Designing a minibinder for a bacterial low molecular weight phosphatase family protein

Target sequence: MKIAFISTKNAVRSIMAEAVAKKISRLALLTPEIYSAGVEPAQEVWEEVIALLKEKGYPAENLRPKGVDSIPYDQVDVLITLSPEARDRCPYSEGHMRREHWVLEEPSSMKREELSRLLEQIENLVRNLFKIS

Starting binder: NDAFQPSLEEYKEIARRNLRRDGFRSDEFEEAAEIAAILAEQFAKGEPLDPELAQRFYEIIERNLPPDSETAEVAREILRMAKNQ

A model of the two together, with the target as the first chain:
Amino acid sequence: MKIAFISTKNAVRSIMAEAVAKKISRLALLTPEIYSAGVEPAQEVWEEVIALLKEKGYPAENLRPKGVDSIPYDQVDVLITLSPEARDRCPYSEGHMRREHWVLEEPSSMKREELSRLLEQIENLVRNLFKIS
Amino acid sequence: NDAFQPSLEEYKEIARRNLRRDGFRSDEFEEAAEIAAILAEQFAKGEPLDPELAQRFYEIIERNLPPDSETAEVAREILRMAKNQ
């Protein structure tokens, strides 16, 4: 099963979702292929996002912003959009067996505490996606 | 069934695959796979992680796999969670 998390910049929201999904799936012995991308990828992941992920025990090495064309988009089974721009700009593909949108706040001026709450929200959404209590 | 609700036997097979991938080569292989499957099922159900199994898994993995392997990272995190619940 291939799962893709798509946001606008791939610098905060979809990066968090990728890291959380990778760790939770490893702990639960699930075997999804986890991808993330942005419709307008940034140059780098926010340093505070990397710091927060490391503090919370998530793998944060090799997380980089990337475009939708760098992932196997048409072969994705589950497509999760994390921003209005991603929802509107991600093309339909017949390969997408499931398409969802998660309503998440845009991170543009978030401080550490707000980023931590966003991460907790994403943790809960990922647990629900995997049907984990 | 749903791809996110493995049976215990499916958990064991995934655990065997991961142990082989990470280079596990001792006669503790099947014991490691069985413990990993039990702990994964507990985690997925939101049940308390068995601290004795978490400790045993950590010990087996520490002596059989490199500390930077994915399975070794999982074993340390499971033990940390079991001790803090």

All structures and binding effects described here are predicted by computation, and none has been measured.

What does Q5F, in the binder's N-terminal loop, do to the starting design? The modelled interface deteriorates sharply. Phe5 only grazes the target's Lys131, as Gln5 did. Next to it, the binder's Phe4 loses contact with the target's Met1, Leu30 and Leu129, although the binder's Glu73 gains a salt bridge to the target's Arg26. The new ring may unsettle its neighbour while finding little to bury itself against.

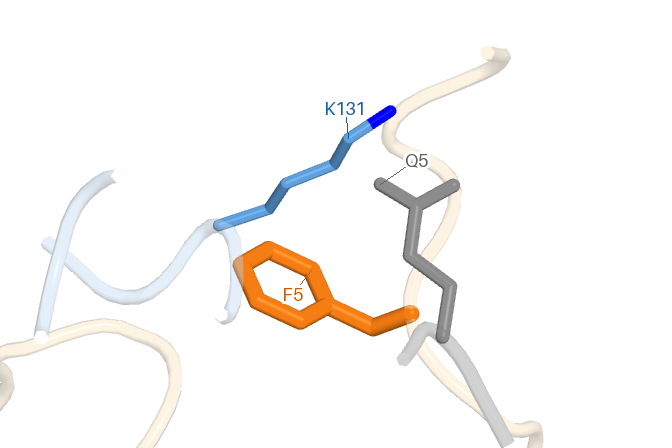
Q5F beside the target's Lys131, with the old side chain gray, the new one orange and target residues blue. Throughout, dashed lines are the polar contacts of just the one model drawn; the discussion ignores those that don't recur across predictions.

How does A36P, in the binder's second helix, compare with the starting design? Here the modelled interface deteriorates greatly. Ala36 lightly brushed the target's Leu29, and the variant cannot be placed reliably on the target. Proline lacks the backbone NH that a helix needs, so it probably distorts the helix that also carries Ala40 and Phe43.

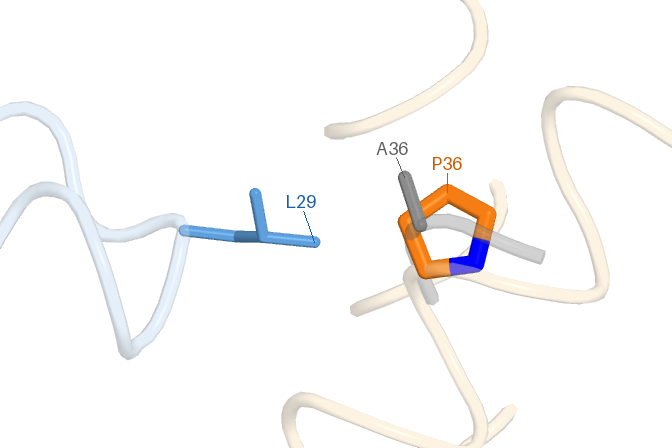
A36P with the target's Leu29.

What happens with A3P+R25T+A36Q, which alters two loops and the second helix? The result is a large deterioration of the modelled interface, with no dependable pose. The binder's Ala3 had skimmed the target's Met1 and Leu30, Ala36 had skimmed Leu29, and Arg25 had no lasting contact. Polar glutamine may be a poor neighbour for leucine, but the three effects cannot be separated.

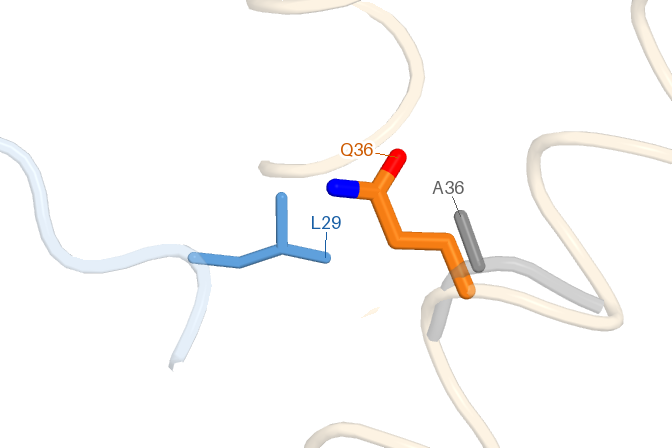
A36Q near the target's Leu29, with the variant laid onto the earlier pose.

What follows from A44I+E70L+E73L, which puts hydrophobic side chains on the second and fourth helices? The modelled interface becomes much worse, and the binder's placement is uncertain. Its Ala44 had made a backbone-to-backbone hydrogen bond with the target's Ser133. Glu70 had rested against the target's Arg26 in a salt bridge, with Glu73 at that arginine's fringe. Leucines cannot pair with the charge, and isoleucine may crowd the backbone bond. Either could contribute.

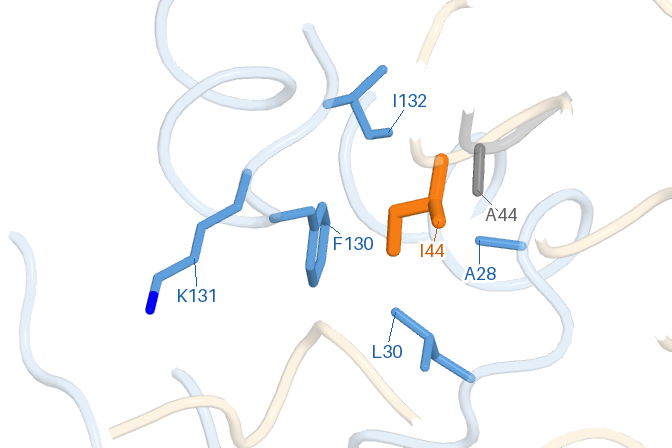
A44I among the target's Ala28, Leu30, Phe130, Lys131 and Ile132.

How does the starting design respond to F4M+I14E+E70Y, spread over the N-terminal loop and the first and fourth helices? Its modelled interface deteriorates markedly. Phe4 lay against the target's Met1, Leu30, Leu129 and Phe130, whereas Met4 merely brushes Lys131. Glu14 still meets the target's Leu29, but brings a charge where isoleucine offered a hydrophobic match. Tyr70 gives up the salt bridge, leans on the target's Arg26 and Thr31, and hydrogen bonds to the backbone of Arg26 and Leu30. The binder's Glu73 picks up a salt bridge to Arg26, while its Pro6, Tyr11 and Ala40 lose hold of Leu30, Leu29 and Ala28 respectively. The new polar bonds apparently do not repay the lost hydrophobic contact.

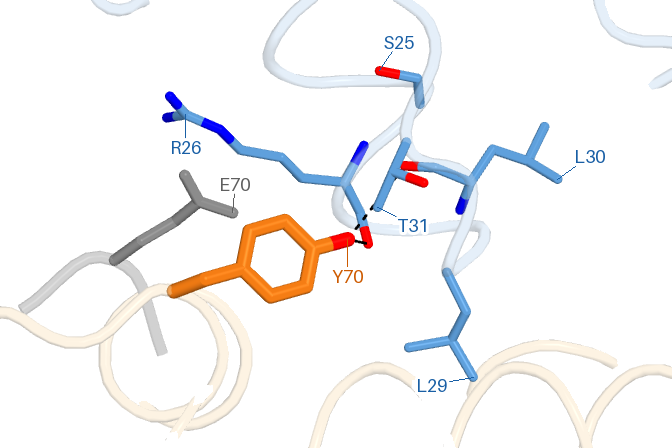
E70Y with the target's Ser25, Arg26, Leu29, Leu30 and Thr31.

What is the effect of F4I+F43Y+K45H, in the N-terminal loop and second helix? The modelled interface deteriorates. Ile4 keeps none of Phe4's contacts in any steady way. Tyr43 stays against the target's Leu27 and Ala28, exchanging Phe43's contact with Ile24 for a hydrogen bond to Arg127. His45, like the lysine before it, hardly reaches the target's Ser133. Losing the ring at position 4 is a plausible cause, though it is not tested alone.

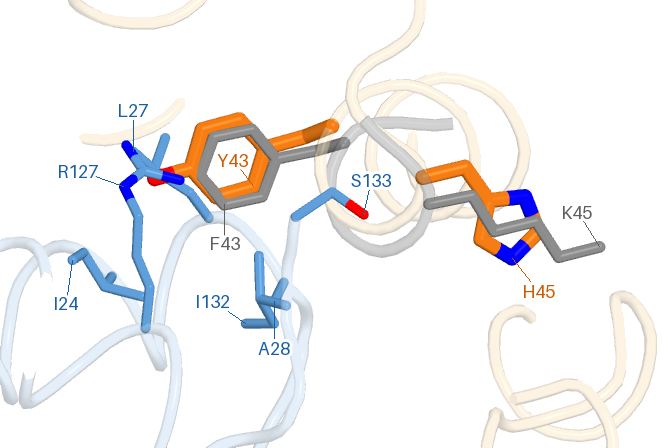
F43Y and K45H with the target's Ile24, Leu27, Ala28, Arg127, Ile132 and Ser133.

What does A40Y do by itself in the second helix? It causes a steep deterioration of the modelled interface. The binder's Ala40 sat snugly against the target's Ala28 and Leu29, and with tyrosine there no trustworthy pose emerges. The helix seems to approach too closely to leave room for a ring.

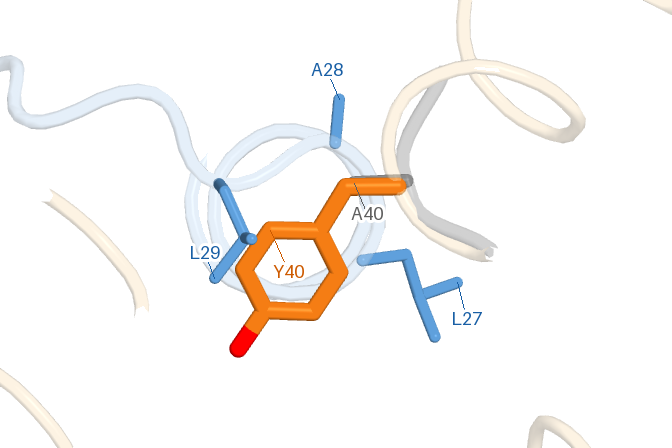
A40Y laid onto the earlier pose, beside the target's Leu27, Ala28 and Leu29.

And when it is joined by two loop substitutions, in F4M+A40Y+G46W? The modelled interface is far poorer than in the starting design, and the pose is unresolved. The variant replaces Phe4's hydrophobic ring, Ala40's close-fitting methyl group and Gly46, which just reached the target's Ser133. Since A40Y alone is enough for such a result, little can be learned about the other two.

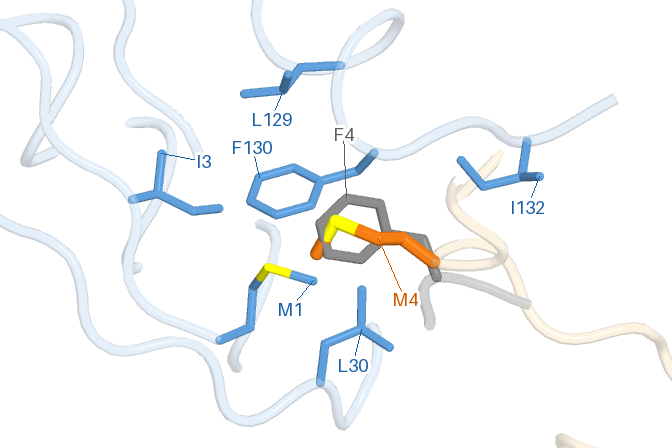
F4M among the target's Met1, Ile3, Leu30, Leu129, Phe130 and Ile132.

How does Q5Y fare in the N-terminal loop? The modelled interface deteriorates severely. Where Gln5 grazed the target's Lys131, Tyr5 hydrogen bonds to Ser133, and the binder's Glu73 gains a salt bridge to Arg26. However, Phe4 slips off the target's Leu30 and Leu129, and Glu77 no longer lies against Lys23. As with Q5F, an aromatic residue here appears to disturb the neighbouring ring.

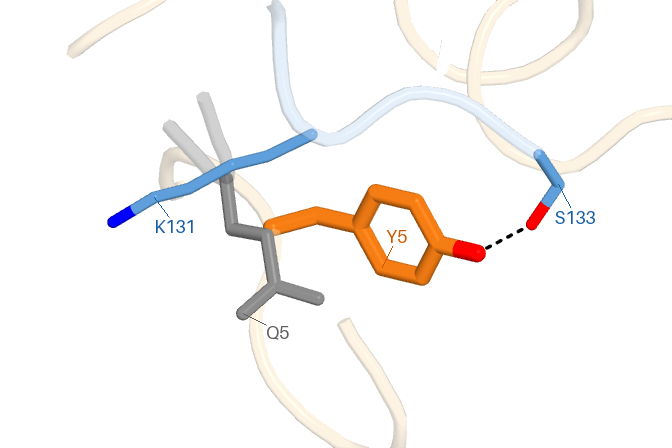
Q5Y with the target's Lys131 and Ser133, the old binder laid onto the new pose.

What comes of A3P+E73D+I78V, in the N-terminal loop and fourth helix? The modelled interface improves, and this variant becomes the running best. Pro3 settles against the target's Met1, which Ala3 only skimmed. Asp73 drops Glu73's faint contact with the target's Arg26, Val78 touches Leu27 more lightly than Ile78 did, and Phe4 loses Leu129. Proline may help by stiffening the loop and adding hydrophobic contact, but this variant cannot assign the credit.

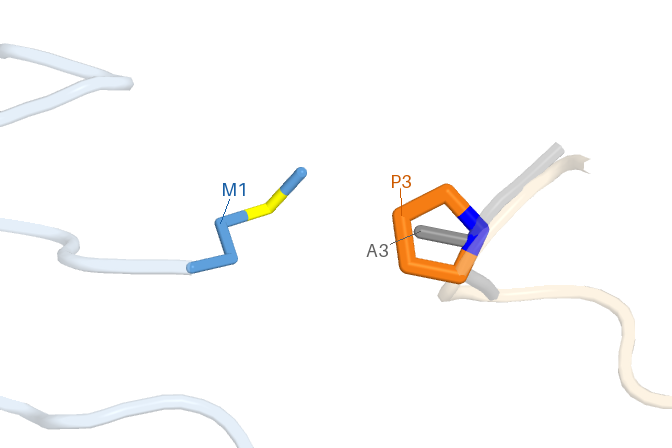
A3P with the target's Met1.

What happens when Q5Y+R17E+A44P, in the N-terminal loop and first two helices, is added to the running best? A large deterioration of the modelled interface follows, leaving no credible pose. In the running best, Gln5 rests on the target's Lys131, Arg17 brushes Thr31, and Ala44 bonds to the Ser133 backbone. Q5Y has already done badly alone, and proline could disrupt both the helix and its backbone bond. The role of the charge reversal at position 17 is unknown.

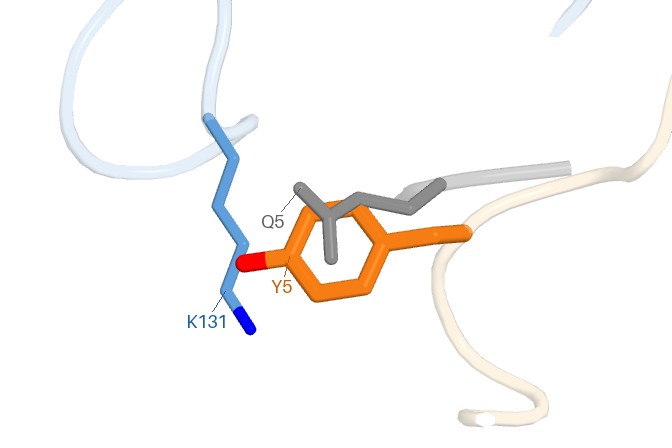
Q5Y near the target's Lys131, with the variant laid onto the earlier pose.

What does Y11R, in the first helix, do to the running best? With this substitution the modelled interface improves, and it is carried forward along with A3P+E73D+I78V. Tyr11 lay against the target's Leu29. Arg11 keeps that contact and adds a hydrogen bond to the backbone of the target's Ala28, while the binder's Met81 firms up against Leu27. Arginine probably suits the site because its long stem can lie along a leucine while its tip reaches a backbone carbonyl.

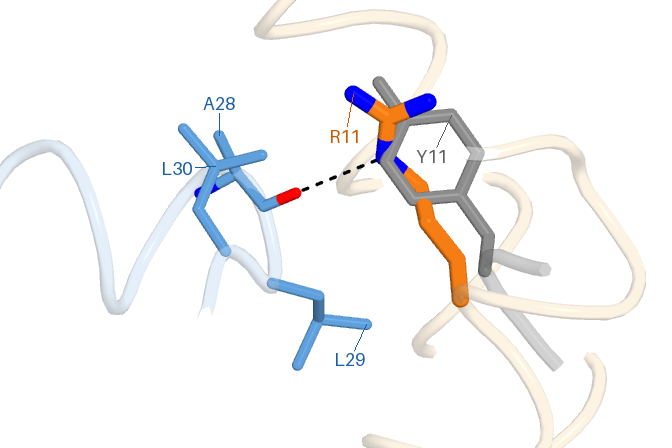
Y11R with the target's Ala28, Leu29 and Leu30.

How does A36M+F57L+V78I, across the second, third and fourth helices, compare? The modelled interface is essentially unchanged, so the running best stands. Met36 makes fuller contact with the target's Leu29 than alanine did. Position 57 stays clear of the target, and position 78 only skims Leu27 with either side chain. A flexible hydrophobic residue seems to fit at position 36, with no net benefit in this combination.

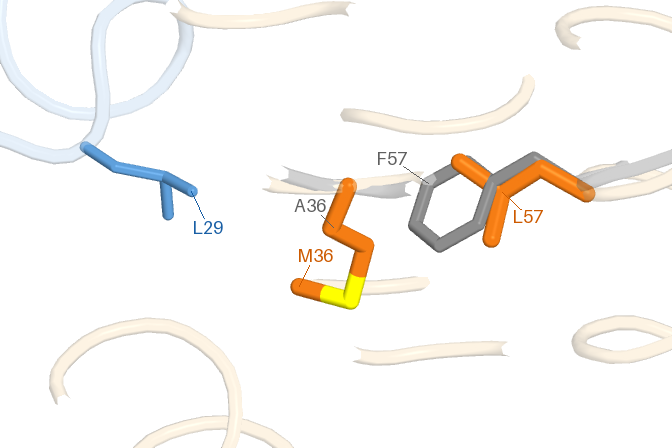
A36M and F57L, with the target's Leu29.

What is the result of N18D+A40F+V74R, across the first, second and fourth helices? The modelled interface deteriorates heavily. Asp18 forms a salt bridge with the target's Arg26, where Asn18 had brushed Leu29. Phe40 meets Leu27 and Leu29 but loses alanine's contact with Ala28. Arg74 presses on Arg26 and Leu27, which valine only grazed, and hydrogen bonds to the Arg26 backbone. Yet both it and the binder's Arg21 now hold positive charge close to Arg26. Although Gln5 gains a bond to the target's Lys131 backbone, Glu70 no longer lies against Arg26 and Met81 leaves Leu27. Charge repulsion and bulk at position 40 are both likely contributors.

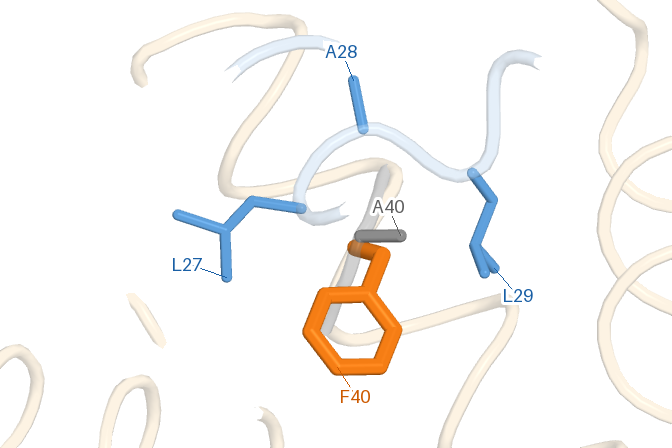
A40F with the target's Leu27, Ala28 and Leu29.

How does the running best respond to A36L+F43M+E70D, in the second and fourth helices? Its modelled interface gets much worse. Phe43 spanned the target's Leu27, Ala28, Arg127 and Ile132, while Met43 retains only Leu27. The shorter Asp70 keeps the salt bridge to the target's Arg26 without lying along it. Leu36 and Val74 gain contact with Leu29 and Leu27 respectively. Elsewhere, salt bridges from the binder's Asp2 to Lys131 and Glu77 to Lys23 disappear, as does Gln5's contact with Lys131. Losing the broad ring at position 43 may loosen the whole fit, though no substitution is isolated.

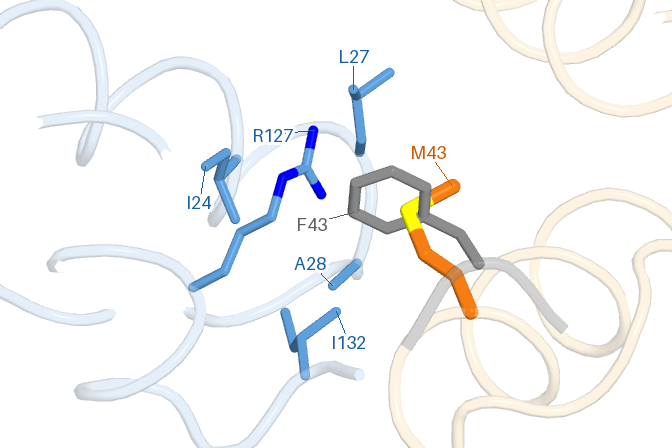
F43M among the target's Ile24, Leu27, Ala28, Arg127 and Ile132.

What about F4Q+R11V+A44F, in the N-terminal loop and first two helices? The deterioration of the modelled interface is large, and no reliable placement is found. Phe4 had nestled against the target's Met1, Ile3 and Phe130, a poor setting for polar glutamine. Valine cannot reproduce Arg11's hydrogen bond to the target's Ala28, and phenylalanine may crowd Ala44's backbone bond to Ser133. Any of these could be responsible.

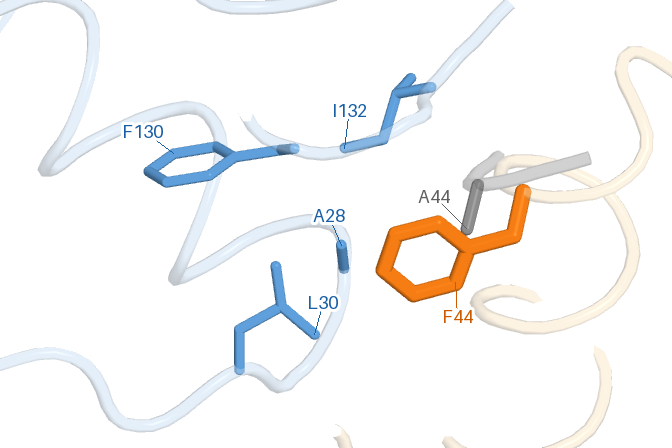
A44F laid onto the earlier pose, among the target's Ala28, Leu30, Phe130 and Ile132.

What does V78I alone do in the fourth helix? The modelled interface holds about steady, and the running best keeps its valine. Both side chains only graze the target's Leu27. Because restoring isoleucine matters so little here, the earlier gain from A3P+E73D+I78V more likely came from one or both of the other substitutions.

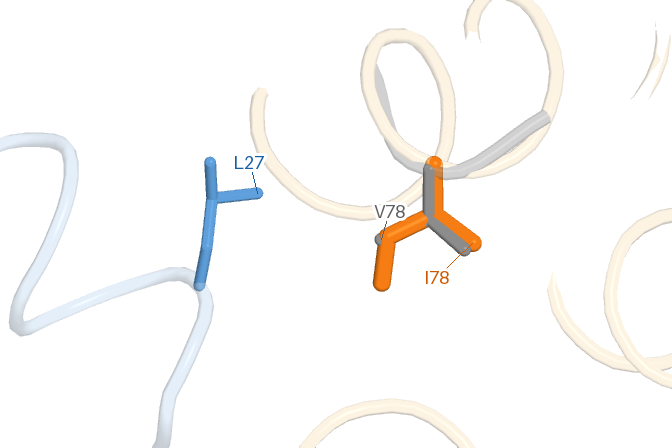
V78I with the target's Leu27.

The best design overall carries A3P+Y11R+E73D+I78V. Its modelled interface is confidently placed and greatly improved over the starting design.

Final binder: NDPFQPSLEERKEIARRNLRRDGFRSDEFEEAAEIAAILAEQFAKGEPLDPELAQRFYEIIERNLPPDSETADVAREVLRMAKNQ

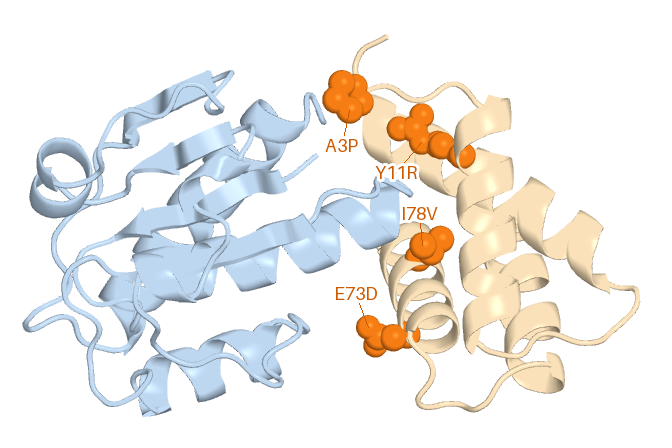
The whole final complex, with the target pale blue, the binder pale orange and side chains that differ from the start as orange spheres.

The predictions favor a binder that covers the target's hydrophobic Leu27, Ala28 and Leu29 closely. That means a small Ala40, a broad aromatic Phe43, and hydrophobic support from Ile14, Ala15 and Met81. At position 11 they favor arginine, which both lies on Leu29 and bonds to the Ala28 backbone. In the binder's N-terminal loop, they favor Phe4 against the target's Met1, Ile3 and Phe130, with Pro3 on Met1, Gln5 on Lys131 and Pro6 on Leu30.

Around this patch, the favored design pairs acids with the target's basic residues: Asp2 with Lys131, Glu70 with Arg26 and Glu77 with Lys23. It also keeps a small Ala44 bonded to the target's Ser133 backbone. Position 78 accepts valine or isoleucine.

The clearest things to avoid, by these predictions, are aromatic residues at position 5, proline at 36 and a bulky ring at 40. Replacing Phe4, Phe43, Ala44 or Glu70, or adding positive charge near the target's Arg26, also looks unfavorable, though that evidence comes only from combined substitutions. A new hydrogen bond or salt bridge seems to be worth little when it comes at the expense of the hydrophobic fit.